# Substitutions in an antibody Fv against macrophage migration inhibitory factor

The target was macrophage migration inhibitory factor from Xenopus laevis: PVFTIRTNVCRDSVPDTLLSDLTKQLAKATGKPAEYIAIHIVPDQIMSFGDSTDPCAVCSLCSIGKIGGPQNKSYTKLLCDILTKQLNIPANRVYINYYDLNAANVGWNGSTFA

The starting Fv, numbered sequentially along each chain, was: VH: EVTLKESGPALVKPTQTLTLTCTFSGFSLSTPNAEGGWIRQPPGKALEWLANIKSNDNKSYNPSLKNRLTISKDTSKNQVVLTMTNMDPVDTATYYCARVKNFAFDVWGQGTMVTVSS VL: DIQMTQSPSSLSASVGDRVTITCLASEDVLDYLAWYQQKPGKAPKLLIYAADKLQSGVPSRFSGSGSGTDYTLTISSLQPEDFATYYCQQVLSTSDTFGGGTKVEIK

Modelled complex:
Amino acid sequence: PVFTIRTNVCRDSVPDTLLSDLTKQLAKATGKPAEYIAIHIVPDQIMSFGDSTDPCAVCSLCSIGKIGGPQNKSYTKLLCDILTKQLNIPANRVYINYYDLNAANVGWNGSTFA
Amino acid sequence: EVTLKESGPALVKPTQTLTLTCTFSGFSLSTPNAEGGWIRQPPGKALEWLANIKSNDNKSYNPSLKNRLTISKDTSKNQVVLTMTNMDPVDTATYYCARVKNFAFDVWGQGTMVTVSS
Amino acid sequence: DIQMTQSPSSLSASVGDRVTITCLASEDVLDYLAWYQQKPGKAPKLLIYAADKLQSGVPSRFSGSGSGTDYTLTISSLQPEDFATYYCQQVLSTSDTFGGGTKVEIK
Repeated sequence: PVFTIRTNVCRDSVPDTLLSDLTKQLAKATGKPAEYIAIHIVPDQIMSFGDSTDPCAVCSLCSIGKIGGPQNKSYTKLLCDILTKQLNIPANRVYINYYDLNAANVGWNGSTFA
Repeated sequence: EVTLKESGPALVKPTQTLTLTCTFSGFSLSTPNAEGGWIRQPPGKALEWLANIKSNDNKSYNPSLKNRLTISKDTSKNQVVLTMTNMDPVDTATYYCARVKNFAFDVWGQGTMVTVSS
Repeated sequence: DIQMTQSPSSLSASVGDRVTITCLASEDVLDYLAWYQQKPGKAPKLLIYAADKLQSGVPSRFSGSGSGTDYTLTISSLQPEDFATYYCQQVLSTSDTFGGGTKVEIK
């Protein structure tokens, strides 16, 4: 799985623990091994949400399976809680797009997962 | 070595405003993601969190007390300041300041006892 | 607000005993949980952060475990200096919450 955060929060405000905490909680929530979880944080971006430049984030979670209505509600809760705790971004200023990928469309280690 | 020391009055009359100052030594509040807070403990009772402040001036307050609390910092003096309005005898407690690291209070001051009475 | 229920409120044990103290959170705190020791007349001391990580300088007989809503502090072999009150704290929400404390008395 790949989780990406794009945010207008400054780089200096990103705690050292954010990468490891996201990896741990996503591994637990998805049941995927932590070794296959990639986290990408993109701070310092020019962004608005609802015509405001207050702290906000636009995120995506891509995974081969483990994407669905009930699971996505659970992911949204835990991810928003972490973003609020560690980045001070209110939950109502976060969008998370979920992508259920086909194994044939994900490359790793010189091949696909098909 | 990081140390914190609380300062302020030992006795406050009901309705008065309490101002407590926490001075950090061996650690700069200008450090990225620096964070400090205040906790109180009435005699013989449990710890009660009051407020936190980060180096970027982000603040959080105990919701049951937020109308009475103000937290601020003075980075030039390396201090965190707590103001609590409309003091009452039930606010009699030991007041601690503490540093936050790894989302836990890892260094505490020795505490200052504040008595609220006529 | 996340409510923390700590149990027991007190216990007595002998030197060498294994002691466990439990905290229950009203919702998942995502391992944002700390444990503190407080001796009479002293400020609290951090023992465990992030549910299971031992703070530097804390003896290895202390350990934290649990996840979700259920967390445990364990003292594997109680020593005379462990007479103290222990507190858990959730630190996930913007309103930190302490447990009610557990007083440990040595028989």

All structures and binding effects here are a model's predictions, presumably sensible but never measured.

## Step 1: Heavy-chain 55

Heavy-chain serine 55, which had no stable contact with the target, was changed to asparagine. Predicted affinity was essentially unchanged, so the starting design remained the parent. The asparagine found no partner either, which probably explains the indifference.

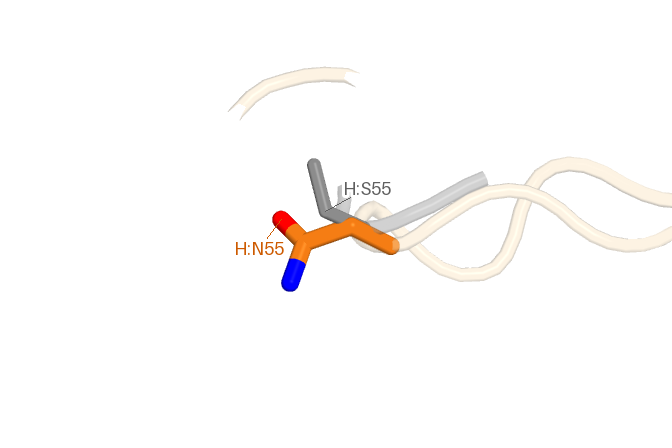
Heavy-chain serine 55 to asparagine, old side chain gray and new orange, with no target residue (blue elsewhere) near enough to draw. Each close-up shows one of several predicted models, with close polar atoms joined by dashes; the text goes by what most predictions agree on, which may be fewer bonds.

## Step 2: Heavy-chain 55 and 56, light-chain 31 and 96

Heavy-chain serine 55 to asparagine and asparagine 56 to proline were combined with light-chain aspartate 31 to glutamate and aspartate 96 to glutamate. Light-chain Asp31 had formed salt bridges with target Lys24 and Lys28, while heavy-chain Asn56 and light-chain Asp96 only grazed target Ser13 and Lys85, respectively.

The variant was predicted to bind more tightly and became the parent. Light-chain Glu31 kept both bridges and added a hydrogen bond to target Gln25, and light-chain Glu96 now paired with target Lys85. The two new heavy-chain residues made little or no contact. Glutamate's extra methylene plausibly improved its reach to the target helices, though no substitution could be credited alone.

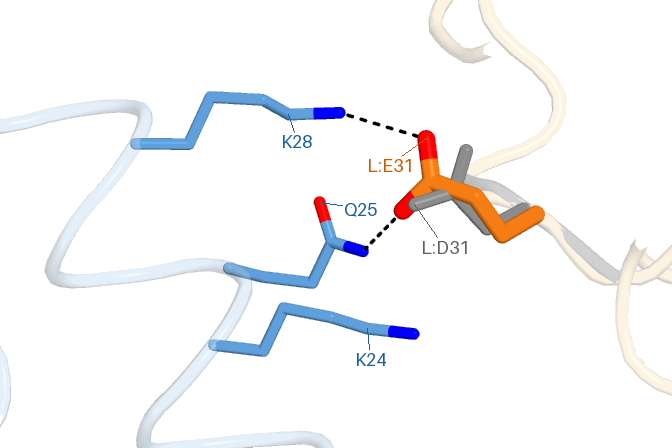
Light-chain aspartate 31 to glutamate, with target Lys24, Gln25 and Lys28.

## Step 3: Heavy-chain 35, 54 and 103

The heavy-chain substitutions were glutamate 35 to glutamine, lysine 54 to leucine and phenylalanine 103 to leucine. Glu35 had no lasting contact, Lys54 lay against target Asn88, and Phe103 rested on target Lys85 and Gln86.

This design scored slightly below the parent. The pose shifted, bringing heavy-chain Leu54 onto target Ser13 and leaving heavy-chain Leu103 with only glancing contacts. The new packing apparently did not quite repay what was lost.

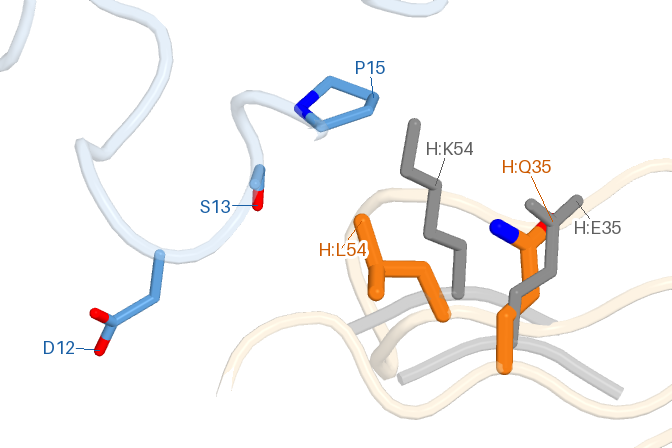
Heavy-chain lysine 54 to leucine and glutamate 35 to glutamine, parent superposed, with target Asp12, Ser13 and Pro15.

## Step 4: Heavy-chain 55, light-chain 31 and 92

Heavy-chain asparagine 55 to glutamine accompanied light-chain glutamate 31 to asparagine and leucine 92 to aspartate. The first had brushed target Asn88, the second bridged target Lys24 and Lys28, and the third leaned on target Asp81.

Predicted affinity was far lower, and no reliable pose emerged. Removing a negative charge beside two lysines while adding one beside an aspartate was probably costly at both sites.

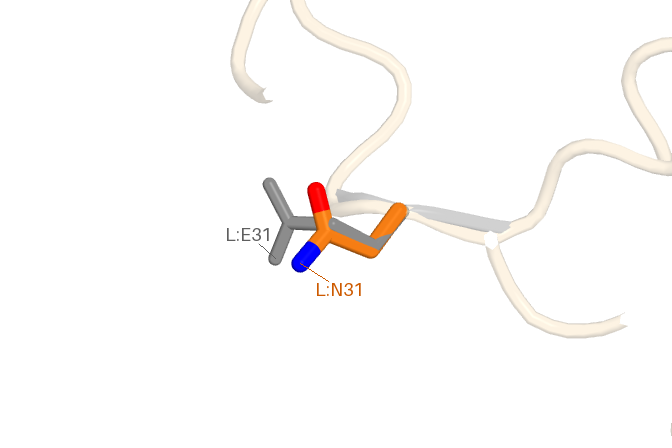
Light-chain glutamate 31 to asparagine, parent superposed, with no target residue near enough to draw.

## Step 5: Heavy-chain 103, light-chain 32 and 92

Next came heavy-chain phenylalanine 103 to arginine, with light-chain tyrosine 32 to glutamate and leucine 92 to lysine. The tyrosine had hydrogen-bonded to target Asp21 and Gln86, and together the three covered target Asp81, Lys85 and Gln86.

The combination was predicted to be very harmful, and the Fv could not be placed with confidence. Three charged side chains were presumably poor replacements for aromatic and aliphatic packing.

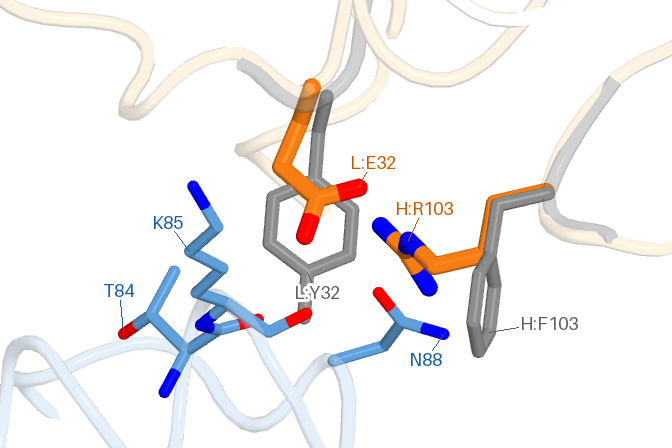
Light-chain tyrosine 32 to glutamate and heavy-chain phenylalanine 103 to arginine, parent superposed, with target Thr84, Lys85 and Asn88.

## Step 6: Heavy-chain 60

Heavy-chain serine 60 to aspartate altered a CDR-H2 residue with no persistent target contact. It was predicted to be harmless but no improvement, and was not kept. The aspartate also stayed clear of the target, so its charge probably mattered little.

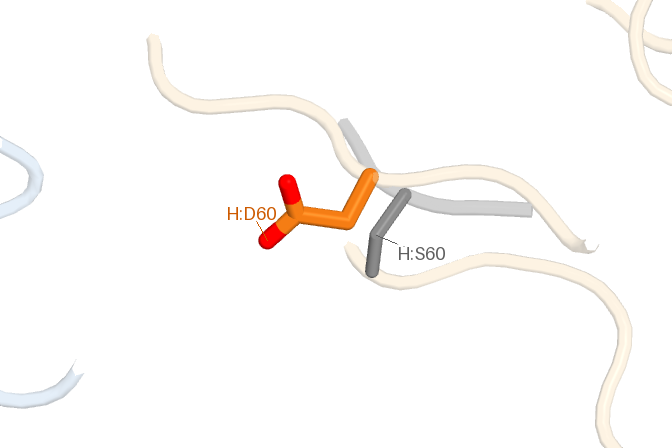
Heavy-chain serine 60 to aspartate, with no target residue near enough to draw.

## Step 7: Heavy-chain 33 and 55, light-chain 91

Heavy-chain asparagine 33 to leucine and asparagine 55 to glutamine joined light-chain valine 91 to aspartate. Heavy-chain Asn33 had hydrogen-bonded to the backbone of target Ser13, and the valine's backbone to target Lys85.

The design underperformed the parent in silico. Heavy-chain Leu33 lay against target Asp12, Ser13 and Pro15. Light-chain Asp91 kept the backbone bond, but light-chain Glu31 lost its bridge to target Lys24. Partly burying a new carboxylate may have carried a cost, although that substitution was not isolated.

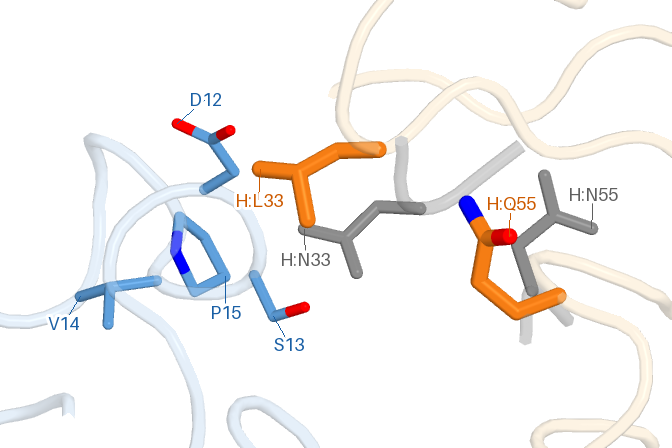
Heavy-chain asparagine 33 to leucine and asparagine 55 to glutamine, with target Asp12 through Pro15.

## Step 8: Heavy-chain 55 and 56, light-chain 31

Three residues reverted: heavy-chain asparagine 55 to serine and proline 56 to asparagine, and light-chain glutamate 31 to aspartate. Only the glutamate had been firmly engaged, with target Lys24, Gln25 and Lys28.

Predicted binding was weaker. Yet light-chain Asp31 kept all three partners, and heavy-chain Asn56 gained a hydrogen bond to target Ser13, so the contacts did not explain the loss. The result did suggest that light-chain Glu96, still present, was not the whole of step 2's gain.

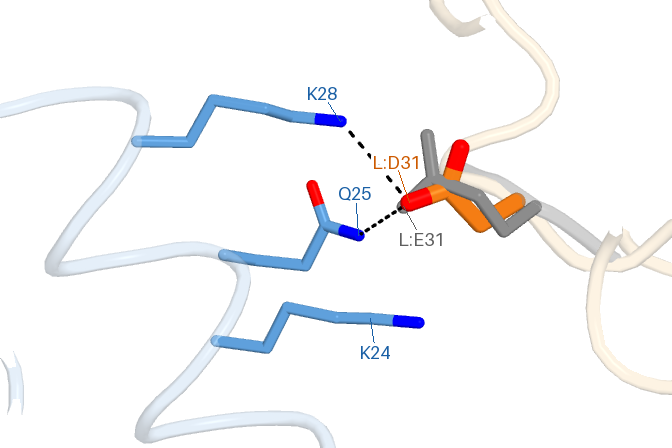
Light-chain glutamate 31 to aspartate, with target Lys24, Gln25 and Lys28.

## Step 9: Heavy-chain 33 and 58, light-chain 91 and 96

Heavy-chain asparagine 33 to threonine and asparagine 58 to threonine came with light-chain valine 91 to glutamine and glutamate 96 to aspartate. The asparagines had contacted target Ser13 and Asn88, respectively, and both light-chain residues held target Lys85.

The variant scored below the parent. Contacts with target Lys85 and Asn88 survived, but heavy-chain Thr33 merely skimmed target Asp12. A looser hold on that end of the site was one possible cause.

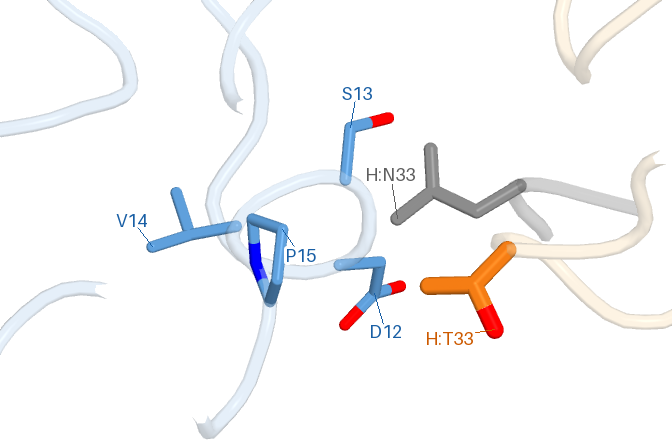
Heavy-chain asparagine 33 to threonine, with target Asp12 through Pro15.

## Step 10: Heavy-chain 32

Heavy-chain proline 32, which sat against target Asp12, was changed to methionine. The substitution was predicted to be harmful. Methionine kept that contact, but neighbouring heavy-chain Asn33 let go of target Ser13, suggesting that the rigid proline helped shape CDR-H1.

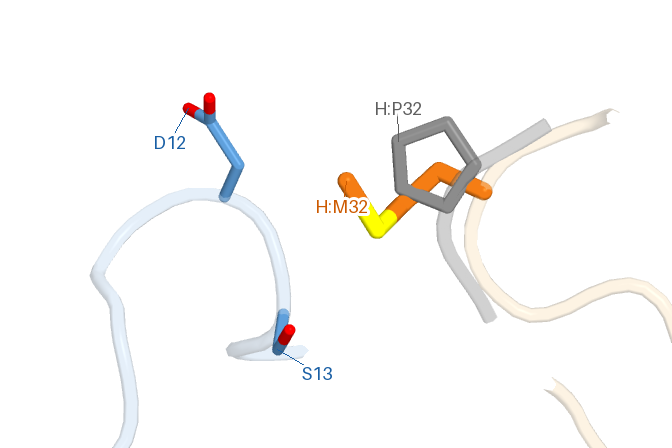
Heavy-chain proline 32 to methionine, with target Asp12 and Ser13.

## Step 11: Heavy-chain 58 and 103, light-chain 29

Heavy-chain asparagine 58 to glutamine and phenylalanine 103 to leucine were made alongside light-chain valine 29 to isoleucine. The asparagine had touched target Asn88 and the phenylalanine target Lys85 and Gln86, while the valine had no regular target partner.

This design outperformed the parent in silico and replaced it. Heavy-chain Gln58 added a hydrogen bond to target Asn88, and light-chain Tyr32 settled against target Asp21. Heavy-chain Leu103 made only marginal contact, and light-chain Ile29 none that persisted. Glutamine's reach or a subtle adjustment of CDR-L1 could have contributed, but their shares were not separable.

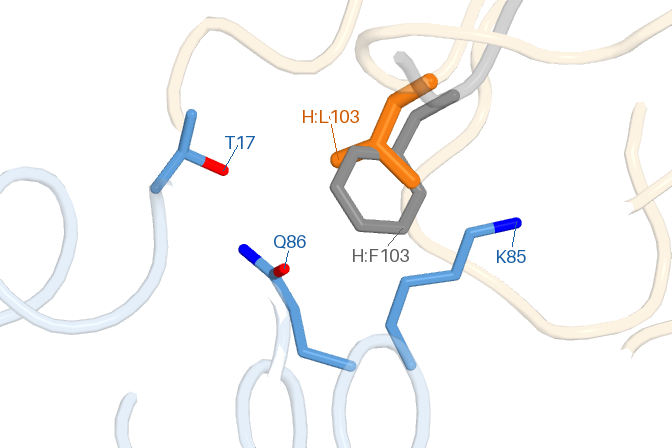
Heavy-chain phenylalanine 103 to leucine, with target Thr17, Lys85 and Gln86.

## Step 12: Light-chain 32, 92 and 96

The light-chain substitutions were tyrosine 32 to valine, leucine 92 to glutamate and glutamate 96 to tyrosine. Between them, the old residues had engaged target Asp21, Asp81, Lys85 and Gln86.

The variant was predicted to bind far more weakly, with no dependable pose. Likely liabilities included losing the tyrosine's hydrogen bonds, giving up the bridge to target Lys85 and placing an acid beside target Asp81.

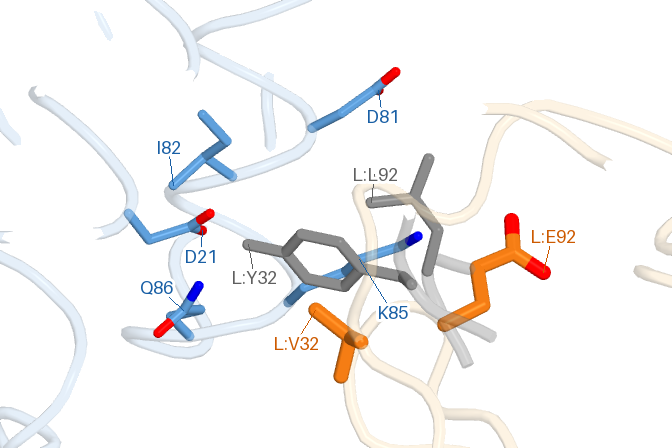
Light-chain tyrosine 32 to valine and leucine 92 to glutamate, with target Asp21, Asp81, Lys85 and Gln86.

## Step 13: Heavy-chain 32 and 54, light-chain 96

Heavy-chain proline 32 to serine and lysine 54 to leucine accompanied light-chain glutamate 96 to aspartate. The proline had rested on target Asp12, the lysine grazed target Pro15 and Gln86, and the glutamate bridged target Lys85.

The design scored far below the parent, and its placement was uncertain. A more flexible CDR-H1 would fit step 10, though the other substitutions may have contributed.

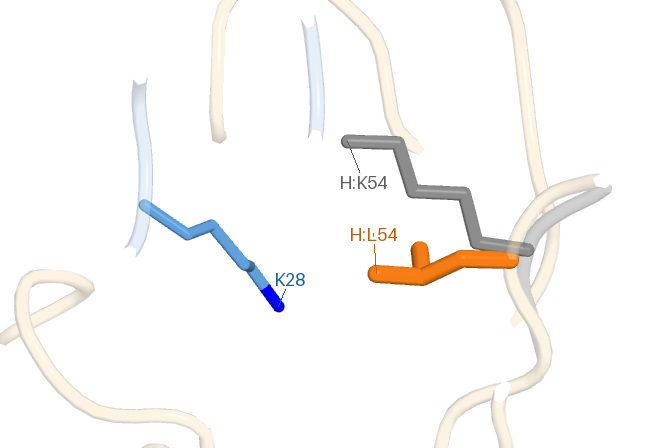
Heavy-chain lysine 54 to leucine, parent superposed, with target Lys28.

## Step 14: Heavy-chain 54 and 58, light-chain 96

Heavy-chain lysine 54 to leucine and light-chain glutamate 96 to aspartate recurred, now with heavy-chain glutamine 58 to asparagine. The glutamine had hydrogen-bonded to target Asn88.

Predicted affinity was slightly lower. All three new residues contacted target Lys85, perhaps partly offsetting the lost bond to target Asn88. So mild a decline pointed to the proline substitution as the likelier problem in step 13.

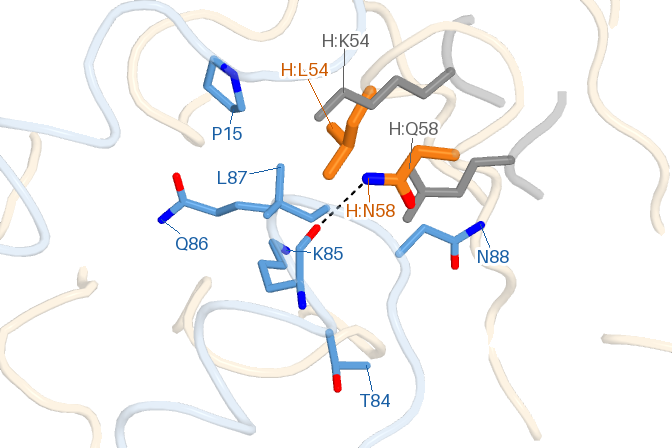
Heavy-chain glutamine 58 to asparagine and lysine 54 to leucine, with target Pro15 and Thr84 through Asn88.

## Step 15: Light-chain 32, 91 and 92

Light-chain tyrosine 32 to histidine, valine 91 to proline and leucine 92 to asparagine were made together. The tyrosine had linked target Asp21 and Gln86, the valine's backbone bonded to target Lys85, and the leucine covered target Asp81.

The set was predicted to be severely harmful and gave no trustworthy pose. Histidine may have been too short to span both target helices, while proline and asparagine could have disturbed CDR-L3's shape and packing.

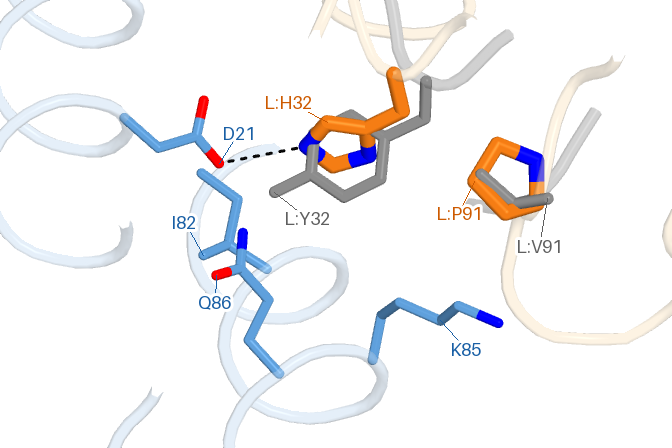
Light-chain tyrosine 32 to histidine and valine 91 to proline, with target Asp21, Ile82, Lys85 and Gln86.

## Step 16: Heavy-chain 103, light-chain 31, 32 and 92

Heavy-chain leucine 103 to phenylalanine joined light-chain glutamate 31 to aspartate, tyrosine 32 to phenylalanine and leucine 92 to phenylalanine. The heavy-chain leucine had made little contact, whereas the light-chain trio engaged both target helices, from Asp21 to Lys28 and from Asp81 to Gln86.

The variant underperformed badly in silico, without a settled pose. Phenylalanine lacks the hydroxyl that tyrosine uses for hydrogen bonding, and a ring at light-chain 92 might also have crowded the interface.

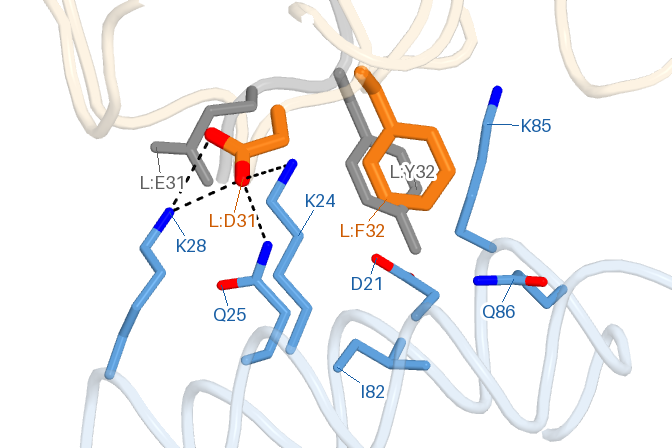
Light-chain tyrosine 32 to phenylalanine and glutamate 31 to aspartate, with target Asp21, Lys24, Gln25, Lys28, Lys85 and Gln86.

## Step 17: Heavy-chain 33, light-chain 31 and 92

Heavy-chain asparagine 33 to histidine came with light-chain glutamate 31 to tyrosine and leucine 92 to asparagine. Their target partners had been Asp12 and Ser13 for the first, Gln25 and Lys28 for the second, and Asp81 for the third.

Predicted affinity fell sharply, and the pose was unresolved. As in step 4, losing both the light-chain acid and the leucine may have sufficed, even with light-chain Tyr32 intact.

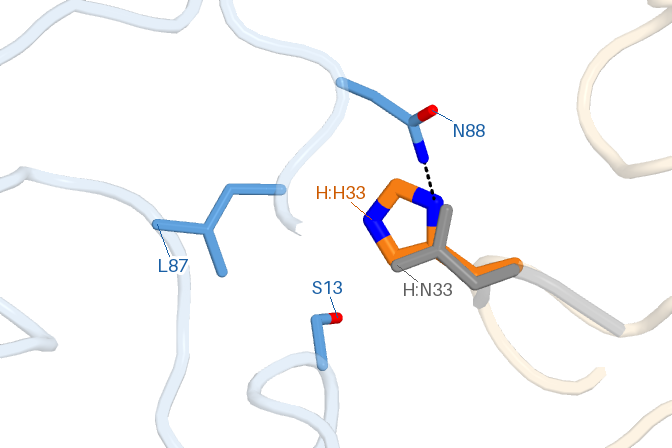
Heavy-chain asparagine 33 to histidine, parent superposed, with target Ser13, Leu87 and Asn88.

## Step 18: Heavy-chain 56, 58 and 103, light-chain 31

Four residues reverted: heavy-chain proline 56 to asparagine, glutamine 58 to asparagine and leucine 103 to phenylalanine, plus light-chain glutamate 31 to aspartate. The glutamine had held target Asn88 and the glutamate target Gln25 and Lys28, while the other two made only faint contact.

The design scored below the parent. Heavy-chain Asn56 nevertheless bonded to target Ser13, and heavy-chain Phe103 lay against target Pro15, Lys85 and Gln86. As in step 8, the contacts offered no clear explanation.

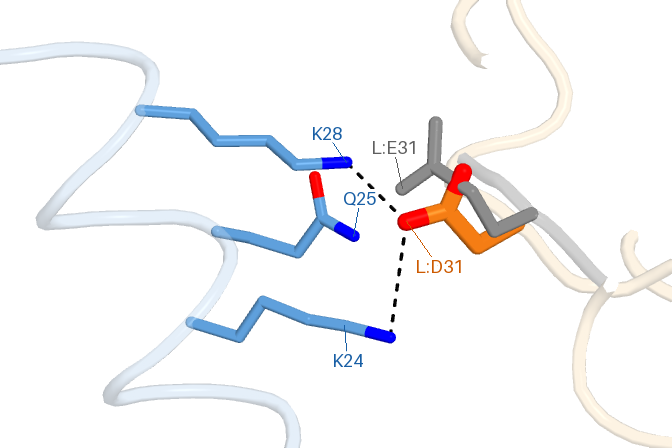
Light-chain glutamate 31 to aspartate, with target Lys24, Gln25 and Lys28.

## Step 19: Heavy-chain 33

Heavy-chain asparagine 33 to leucine was made alone. The asparagine had touched target Ser13 and hydrogen-bonded to the backbone of target Asp12.

The substitution was predicted to be helpful and was kept. Leucine gave up the hydrogen bond and nestled against target Ser13 and Pro15, where the proline ring probably suited a nonpolar partner. Step 7's loss therefore likely came from its other substitutions or its different parent.

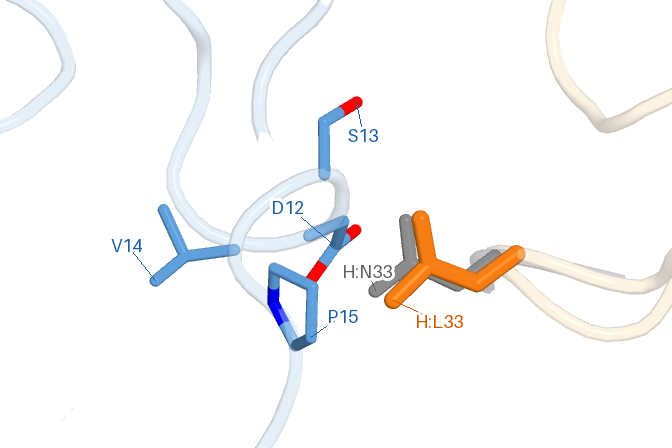
Heavy-chain asparagine 33 to leucine, with target Asp12 through Pro15.

## The final design

Step 19 gave the best design, which scored far above the start and had a confidently predicted interface. It carried heavy-chain Leu33, Asn55, Pro56, Gln58 and Leu103, and light-chain Ile29, Glu31 and Glu96.

Its sequence was: VH: EVTLKESGPALVKPTQTLTLTCTFSGFSLSTPLAEGGWIRQPPGKALEWLANIKNPDQKSYNPSLKNRLTISKDTSKNQVVLTMTNMDPVDTATYYCARVKNLAFDVWGQGTMVTVSS VL: DIQMTQSPSSLSASVGDRVTITCLASEDILEYLAWYQQKPGKAPKLLIYAADKLQSGVPSRFSGSGSGTDYTLTISSLQPEDFATYYCQQVLSTSETFGGGTKVEIK

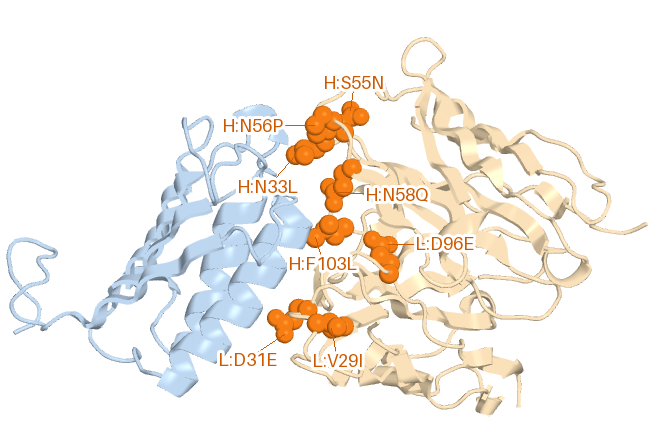
The final complex, target pale blue and binder pale orange, with side chains that differ from the start as orange spheres.

## What the predictions favored

Light-chain residues carried most of the modelled interface. The predictions favored acids facing the target's lysines: light-chain Glu31 for target Lys24 and Lys28, and light-chain Glu96 for target Lys85. Designs with glutamate outscored those with aspartate, though neither position was varied alone. The best designs also kept light-chain Tyr32, whose ring and hydroxyl linked the two helices, Val91 with its backbone bond, and nonpolar Leu92. Light-chain Glu27 paired with target Lys77, and light-chain Leu30 lay on target Gln25, Leu78 and Ile82, but neither was ever substituted.

On the heavy-chain side, the predictions favored proline at 32, leucine at 33 against target Pro15 and, less certainly, glutamine at 58 beside target Asn88.

They argued against replacing heavy-chain Pro32, removing the charge at light-chain 31, or disturbing light-chain Tyr32 and Leu92. Every variant lacking that leucine scored far lower, although each also changed light-chain 31 or 32. Extra hydrogen bonds were not in themselves a reliable route to higher predicted affinity.